# Stepwise substitution of a minibinder against a DjlA domain-containing protein

The target is the co-chaperone DjlA N-terminal domain-containing protein from Caudoviricetes.

Target sequence: MGLFGFGKKKVSQKVEQMRATAGKLESKDTVEAGIAVMVGVAFADKSCSDEEIEILENVIESDDTFAEWRSETQAMTNKWIAKFQKFHRGAMMDLEKEFNDLKGDPAGQKRALLCGIAVAEDDEGIGAEEKAFLEKVAGWAGIRLDTML

Starting binder sequence: MSEVEEEKEEAEEEKEEVIERFEEKLEEAREKGMSPSAIRFLSRIMGIVIFFYNFYIYKLEKKLEQ

In silico complex, binder last:
Amino acid sequence: MGLFGFGKKKVSQKVEQMRATAGKLESKDTVEAGIAVMVGVAFADKSCSDEEIEILENVIESDDTFAEWRSETQAMTNKWIAKFQKFHRGAMMDLEKEFNDLKGDPAGQKRALLCGIAVAEDDEGIGAEEKAFLEKVAGWAGIRLDTML
Amino acid sequence: MSEVEEEKEEAEEEKEEVIERFEEKLEEAREKGMSPSAIRFLSRIMGIVIFFYNFYIYKLEKKLEQ
Repeated sequence: MGLFGFGKKKVSQKVEQMRATAGKLESKDTVEAGIAVMVGVAFADKSCSDEEIEILENVIESDDTFAEWRSETQAMTNKWIAKFQKFHRGAMMDLEKEFNDLKGDPAGQKRALLCGIAVAEDDEGIGAEEKAFLEKVAGWAGIRLDTML
Repeated sequence: MSEVEEEKEEAEEEKEEVIERFEEKLEEAREKGMSPSAIRFLSRIMGIVIFFYNFYIYKLEKKLEQ
């Protein structure tokens, strides 16, 4: 089982779909919101222990493969990983604040949500914990998640 | 080929190499006995990295349209 739970052919299709979503992120605030939603999806499944998360974070920090070509989005990603790892409820409050700051940009809120959906989908769909997280975020934007799926 | 176009081509190649290495790392994690939830978490972080390769490539494409 490969990346996103797909074989190589579907991984390529998934990556191309993500390219379209990435191209729609036009502001720094929308980029950060997108990052935060994607990280939130990764932390939605609470069956990973804190010890496993620490091991994974060390792997990510020590392995050059996870170093992005441009470090600014890596810094934002690491910030949100730390927020969710340290205090999940606090990270959710910070994410709600990010979405409230985008209240005048409903298209940007929708695009940030699409980032999370892109990361959450695998060959079996979206898991229950990930869907519950995305439904909460969509609610902050006044969006029904099922209209985006 | 301009510097921006060269940079875009390099990013595209690196993205494909990173995808291959990520798939290898997921198999290694599975062989080491990491839990399915830990493997899923790692895969999602890898997806974020790939997303930002696409974002960076998109920014370069916009520069080439100028």

All structures and outcomes here are computed predictions, not laboratory measurements.

## 1. R44N

The first step, R44N, replaces an arginine in the binder's second helix that lies against target V41, A42 and V119, hydrogen-bonds to the A120 backbone and forms a salt bridge with E130. Predicted affinity is lower, so the starting design remains the parent, the best design so far. Asparagine still hydrogen-bonds to target E130 but loses the salt bridge and backbone bond, suggesting that charge or reach matters here.

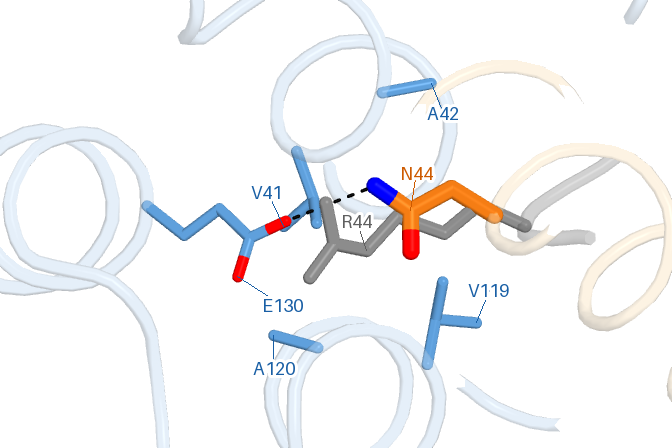
R44N beside target V41, A42, V119, A120 and E130, with the old side chain gray, the new one orange and target residues blue. Only one of the repeated predictions is pictured each time, with dashes for its possible hydrogen bonds; only those that persist from model to model count as bonds in the text.

## 2. R40F/F41Y/F51L

In helix 2, binder R40 pairs with target D45, binder F41 touches target A42, F43 and L56, and binder F51 sits among target M18, T21, A22, L25, M38 and C115. By the model, R40F/F41Y/F51L is far less likely to bind and is discarded. No reliable placement emerges, so the lost charge and an underfilled pocket are only possible explanations.

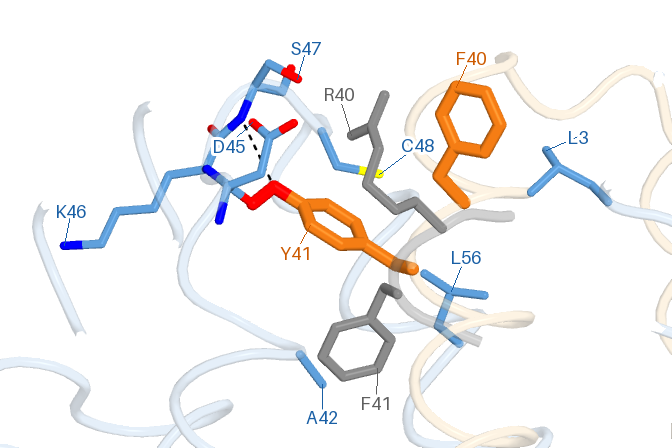
R40F and F41Y with target residues including A42, D45 and L56.

## 3. A11E/E12D/R21M

In helix 1, binder A11 has no stable partner, E12 pairs with target R19, and binder R21 pairs with target D63 while touching T65. A11E/E12D/R21M is expected to reduce affinity sharply and is dropped. The model cannot settle on a bound arrangement. Disrupted salt bridges may contribute, but the substitutions cannot be judged separately.

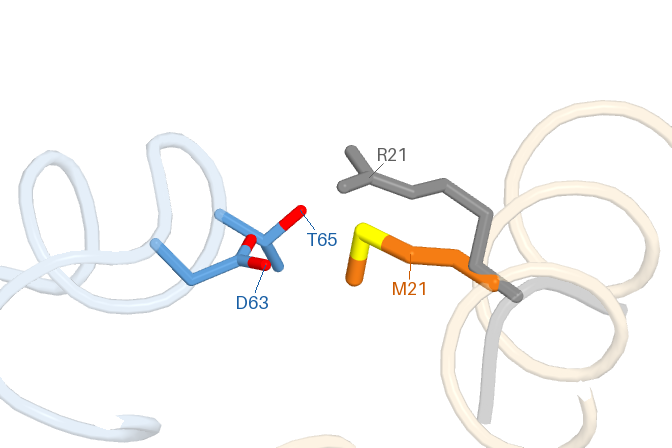
R21M with target D63 and T65.

## 4. Y58S

Y58S shrinks a residue late in helix 2 that rests on target G23 and hydrogen-bonds to its backbone. Predicted affinity is higher, and this variant becomes the parent. Serine only grazes target R19 and G23, but binder K59 and K62 now hydrogen-bond to the target backbone at L25 and G23, respectively. Removing the ring plausibly lets these lysines approach.

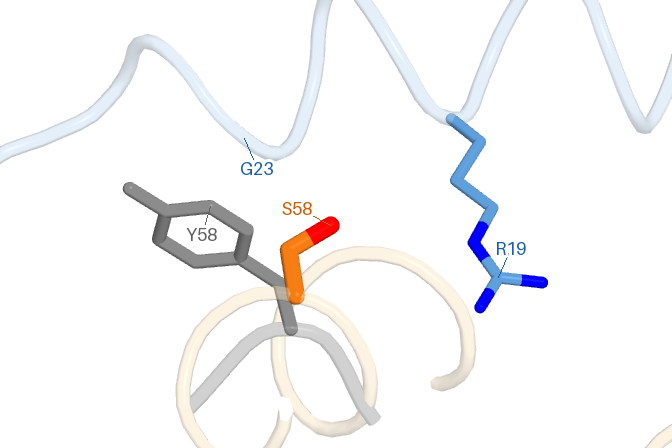
Y58S with target R19 and G23.

## 5. A11W/E23I/G47M

In helix 1, binder A11 lacks a steady contact and E23 touches target G2 and L3; binder G47, in helix 2, just reaches target F4 and M18. A11W/E23I/G47M lowers predicted affinity and is not kept. Tryptophan meets target R70, isoleucine target K8 and V11, and methionine target F4, K14 and M18. Binder F22 and L26 both lose target L3, so the added bulk may displace useful packing.

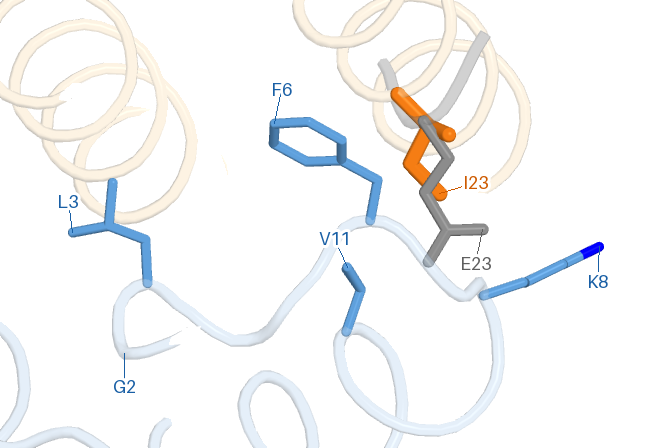
E23I with target G2, L3, F6, K8 and V11.

## 6. F41Y/F55L/E61Q

Along helix 2, binder F41 contacts target A42, F43, I53 and L56, binder F55 contacts target A22, L25 and V31, and binder E61 pairs with target R19. With F41Y/F55L/E61Q, predicted affinity is about the same, and the parent stays. Tyrosine and leucine preserve most of the hydrophobic packing, which may explain the tolerance. Glutamine gives up the salt bridge, which appears dispensable in this combination.

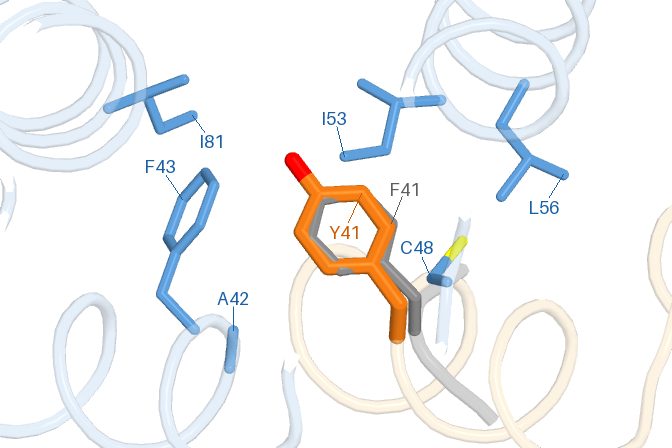
F41Y with target residues including A42, F43, I53 and L56.

## 7. R44W/Y53E/N54I

In this parent, binder R44 forms salt bridges with target D122 and E130. Further along helix 2, binder Y53 leans on target W69, and binder N54 touches target R19 and bonds to the V15 backbone. Predicted affinity is much lower for R44W/Y53E/N54I, which is rejected. Glutamate pairs with target R70 and isoleucine meets target V15, M18 and R19, but tryptophan offers only packing against target A42, V119 and E130. Losing that positive charge is a likely contributor, as in step 1.

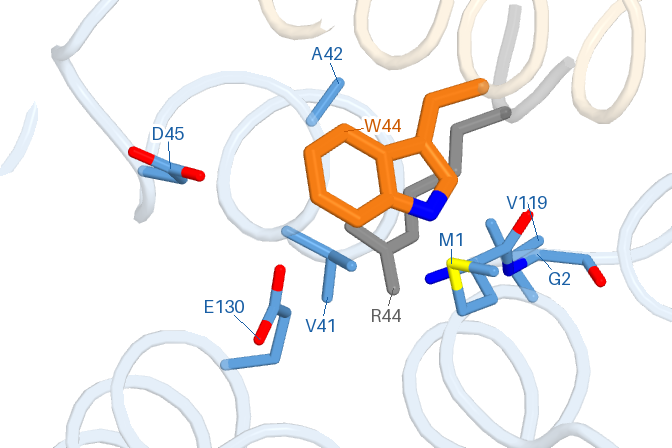
R44W with target residues including A42, V119 and E130.

## 8. F51Y

F51Y adds a hydroxyl to the helix 2 ring enclosed by target M18, T21, A22, L25, M38 and C115. The substitution is expected to reduce affinity, so phenylalanine stays. Tyrosine loses contact with target M18 and T21. This largely nonpolar pocket probably accommodates a hydroxyl poorly, since burying one without a hydrogen-bond partner is costly.

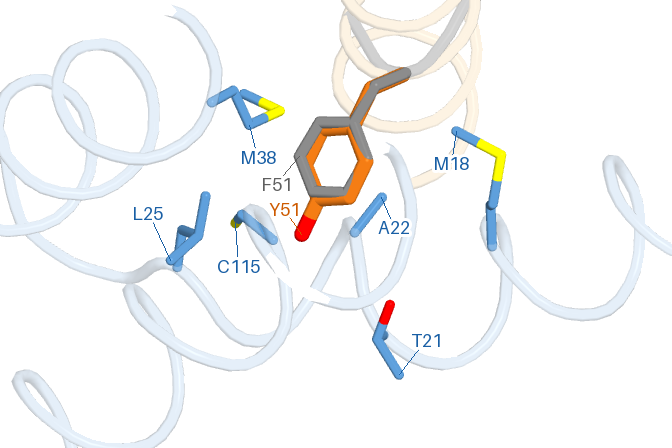
F51Y among target M18, T21, A22, L25, M38 and C115.

## 9. R44K

R44K retains the charge of the helix 2 arginine that pairs with target D122 and E130 and bonds to the A120 backbone. Predicted affinity is essentially unchanged, and the parent is retained. Lysine keeps the salt bridge to target E130 and lies along V41, A42 and V119, without the other polar links. Taken with R44N, this suggests that a long, positive side chain is the main requirement.

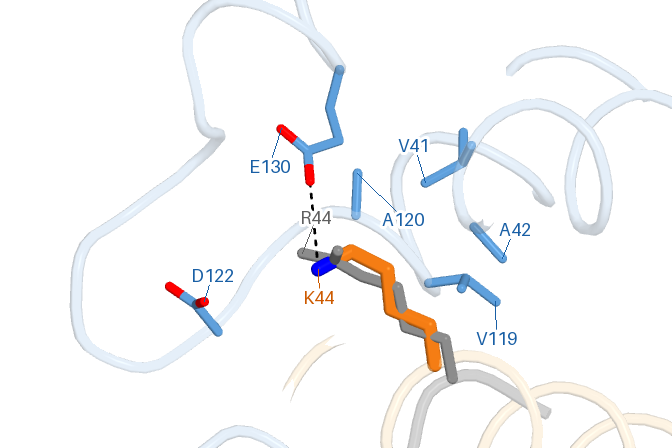
R44K with target V41, A42, V119, A120, D122 and E130.

## 10. V18E/F22W/I48V

In helix 1, binder V18 touches target T65 and binder F22 touches target L3, T65 and F66; binder I48, in helix 2, meets target M38 and V39. V18E/F22W/I48V is much less likely to bind, by the model, and is set aside. Glutamate lands near the similarly charged target D63, tryptophan moves to target V59, and valine loses target V39. Repulsion and poorer packing could both contribute.

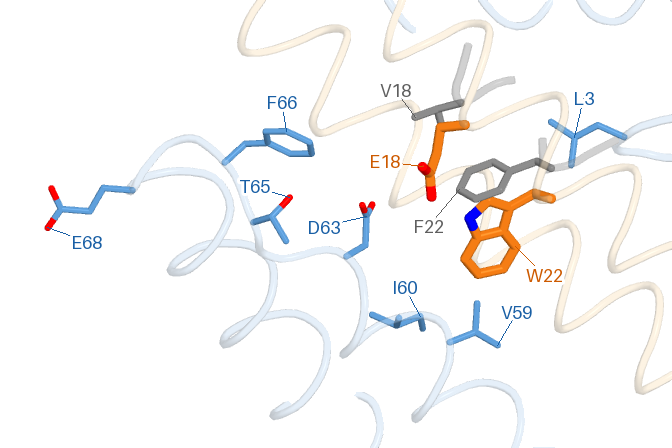
V18E and F22W with target residues including V59, D63, T65 and F66.

## 11. F51K/F52L/N54R

In helix 2, binder F51 fills the pocket around target L25 and M38, binder F52 contacts target I35, M38, W69 and T73, and binder N54 bonds to the target V15 backbone. Predicted affinity falls steeply with F51K/F52L/N54R, so the parent stands. No dependable complex is available to inspect. Burying lysine where even tyrosine is disfavored is a plausible cause, though not an isolated one.

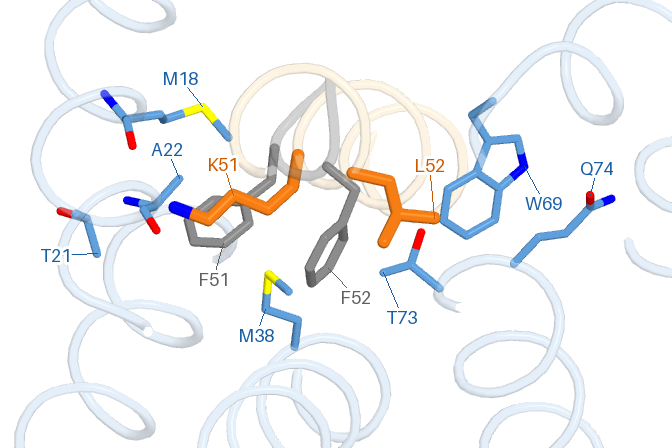
F51K and F52L overlaid on the parent's pose, with target residues including M18, M38, W69 and T73.

## 12. A11L

A11L enlarges a helix 1 residue that has no consistent target contact. Predicted affinity stays about level, and alanine is kept. Leucine reaches target R70, and binder Y56 gains a hydrogen bond to target T73. These additions seem to be worth little, perhaps because they lie at the interface's edge.

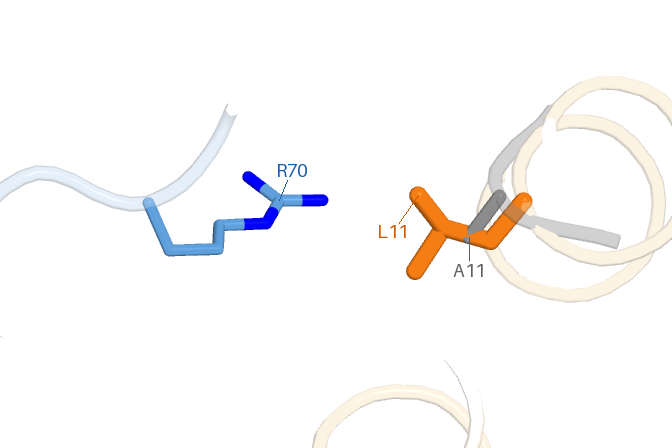
A11L with target R70.

## 13. M34R/I45M/N54A

Binder M34, in the loop between the helices, touches target L56. In helix 2, binder I45 contacts target I60 and F66, while binder N54 touches target R19 and bonds to the V15 backbone. M34R/I45M/N54A is expected to enhance affinity and becomes the parent, retaining Y58S.

Arginine forms salt bridges with target E51 and E54, methionine settles against target A42, F43 and I81, and alanine fits beside target M18 and R19. Matching an acidic patch with positive charge and fitting a flexible side chain into a hydrophobic one may both help, but no single substitution can be credited.

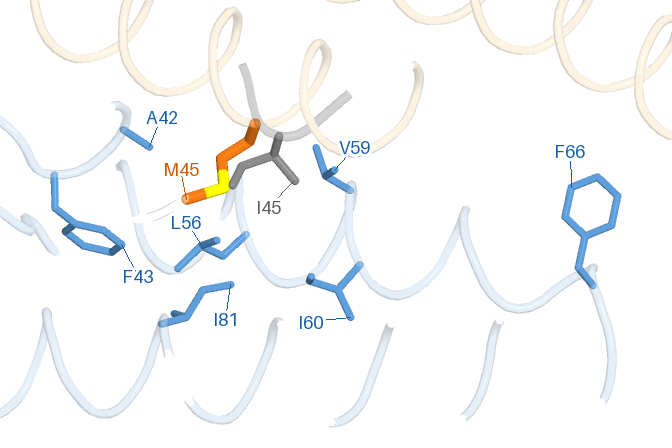
I45M with target residues including A42, F43, I60, F66 and I81.

## 14. K25A/R44K/F55Y

Binder K25, in helix 1, now has no stable partner. In helix 2, binder R44 pairs with target D122 and E130, and binder F55 contacts target A22, L25 and V31. Predicted affinity is lower with K25A/R44K/F55Y, which is not adopted. Alanine brushes target V59, tyrosine keeps the ring's contacts, and lysine makes no salt bridge, unlike in step 9. That loss or the added hydroxyl might be responsible.

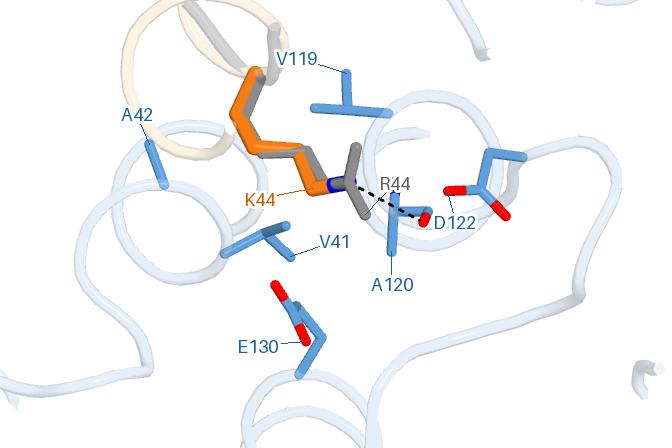
R44K amid target V41, A42, V119, A120, D122 and E130.

## 15. S43E

S43E puts a longer, charged side chain on helix 2, where serine makes only glancing contact with target F4. This is expected to reduce affinity greatly, and serine stays. Glutamate finds no steady partner, while binder I19 and L26 lose target L3 and binder E23 loses target G2. Its size or charge may unsettle the target's N-terminal segment.

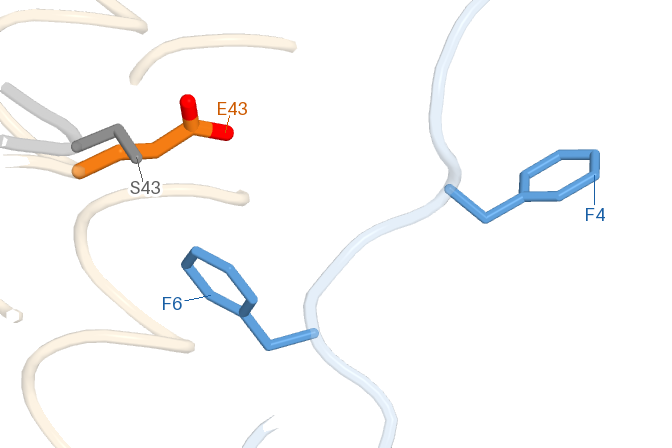
S43E with target F4 and F6.

## 16. E7K/E14Q/G47I

In helix 1, binder E7 has no lasting contact and E14 skims target R70; binder G47, in helix 2, lightly touches target F4, M18 and V119. By the model, E7K/E14Q/G47I is far less likely to bind and is discarded. Lysine grazes target E68, glutamine meets target T65, and isoleucine presses on target K14, M18 and V119. The binder shifts and loses contacts with target G2 and L3. Crowding at binder position 47 would fit step 5 too, although neither step isolates it.

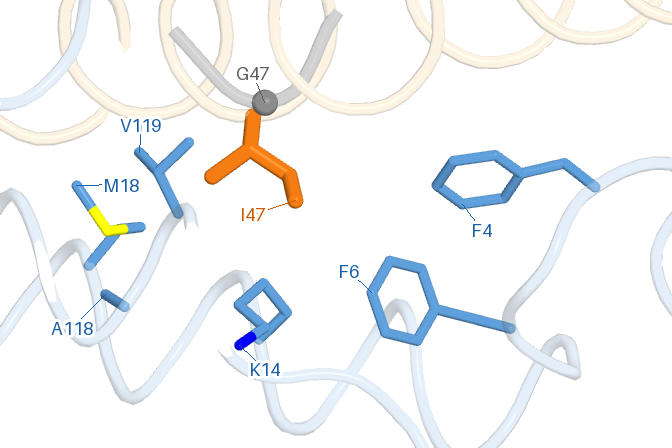
G47I with target residues including F4, K14, M18 and V119.

## 17. A11L/E14Q/R44K

Binder A11 and E14, in helix 1, hardly engage the target, whereas binder R44 pairs with target D122 and E130. A11L/E14Q/R44K leaves predicted affinity much as it is, and the parent is unchanged. Leucine touches target W69, glutamine has no steady contact, and lysine keeps the salt bridge to target E130. Tolerance of E14Q here suggests that it is not the main problem in step 16.

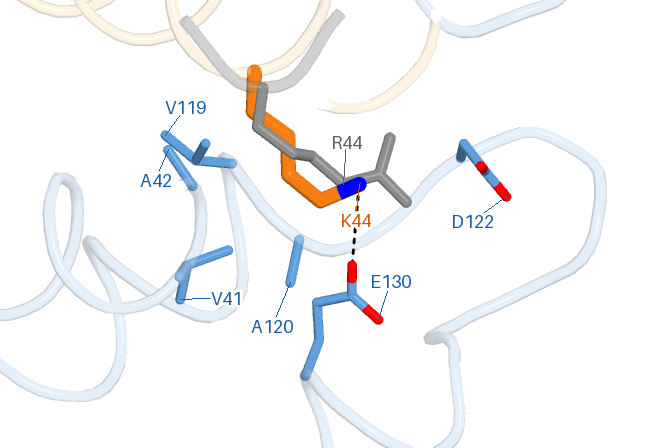
R44K alongside target V41, A42, V119, A120, D122 and E130.

## The resulting design

The best design overall comes from step 13 and carries M34R/I45M/N54A/Y58S. Its predicted affinity is far higher than that of the starting design, and its interface is modelled with confidence.

Final binder sequence: MSEVEEEKEEAEEEKEEVIERFEEKLEEAREKGRSPSAIRFLSRMMGIVIFFYAFYISKLEKKLEQ

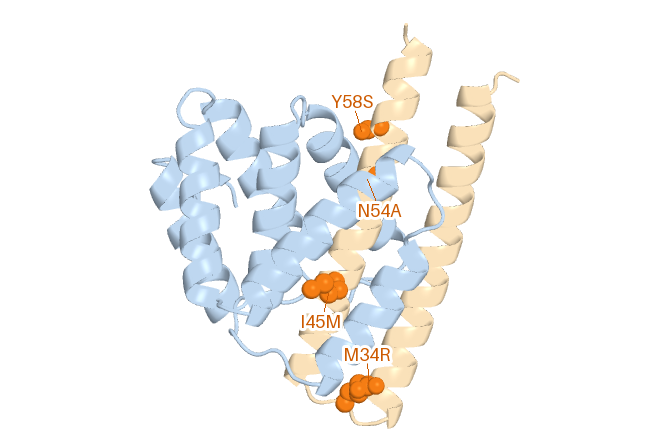
The whole final complex, with the target pale blue, the binder pale orange and side chains that differ from the start as orange spheres.

## What the target wants from a binder

The predictions favor an interface carried by a hydrophobic face of helix 2. Binder F51 fills the pocket lined by target M18, L25, M38 and C115, where even an added hydroxyl is disfavored. Binder F41, M45, I48, F52 and F55 extend this face, with some latitude for tyrosine at 41 and leucine at 55. Binder I19, L26 and M46 hold target L3.

Beside this face, the predictions favor a long, positive side chain at binder position 44 that pairs with target E130; arginine does so, and lysine can. Binder R34 opposite target E51 and E54 is favored as part of a set with binder M45 and A54. Serine is preferred to tyrosine at binder position 58, apparently letting nearby lysines reach the target backbone.

The changes to avoid in the binder are polar groups at position 51, loss of positive charge at 44 and glutamate at 43. Bulk at 47 and an acid at 18, near target D63, also look unfavorable, though that evidence comes only from combined substitutions. Extra packing from leucine at binder position 11 brings no predicted gain.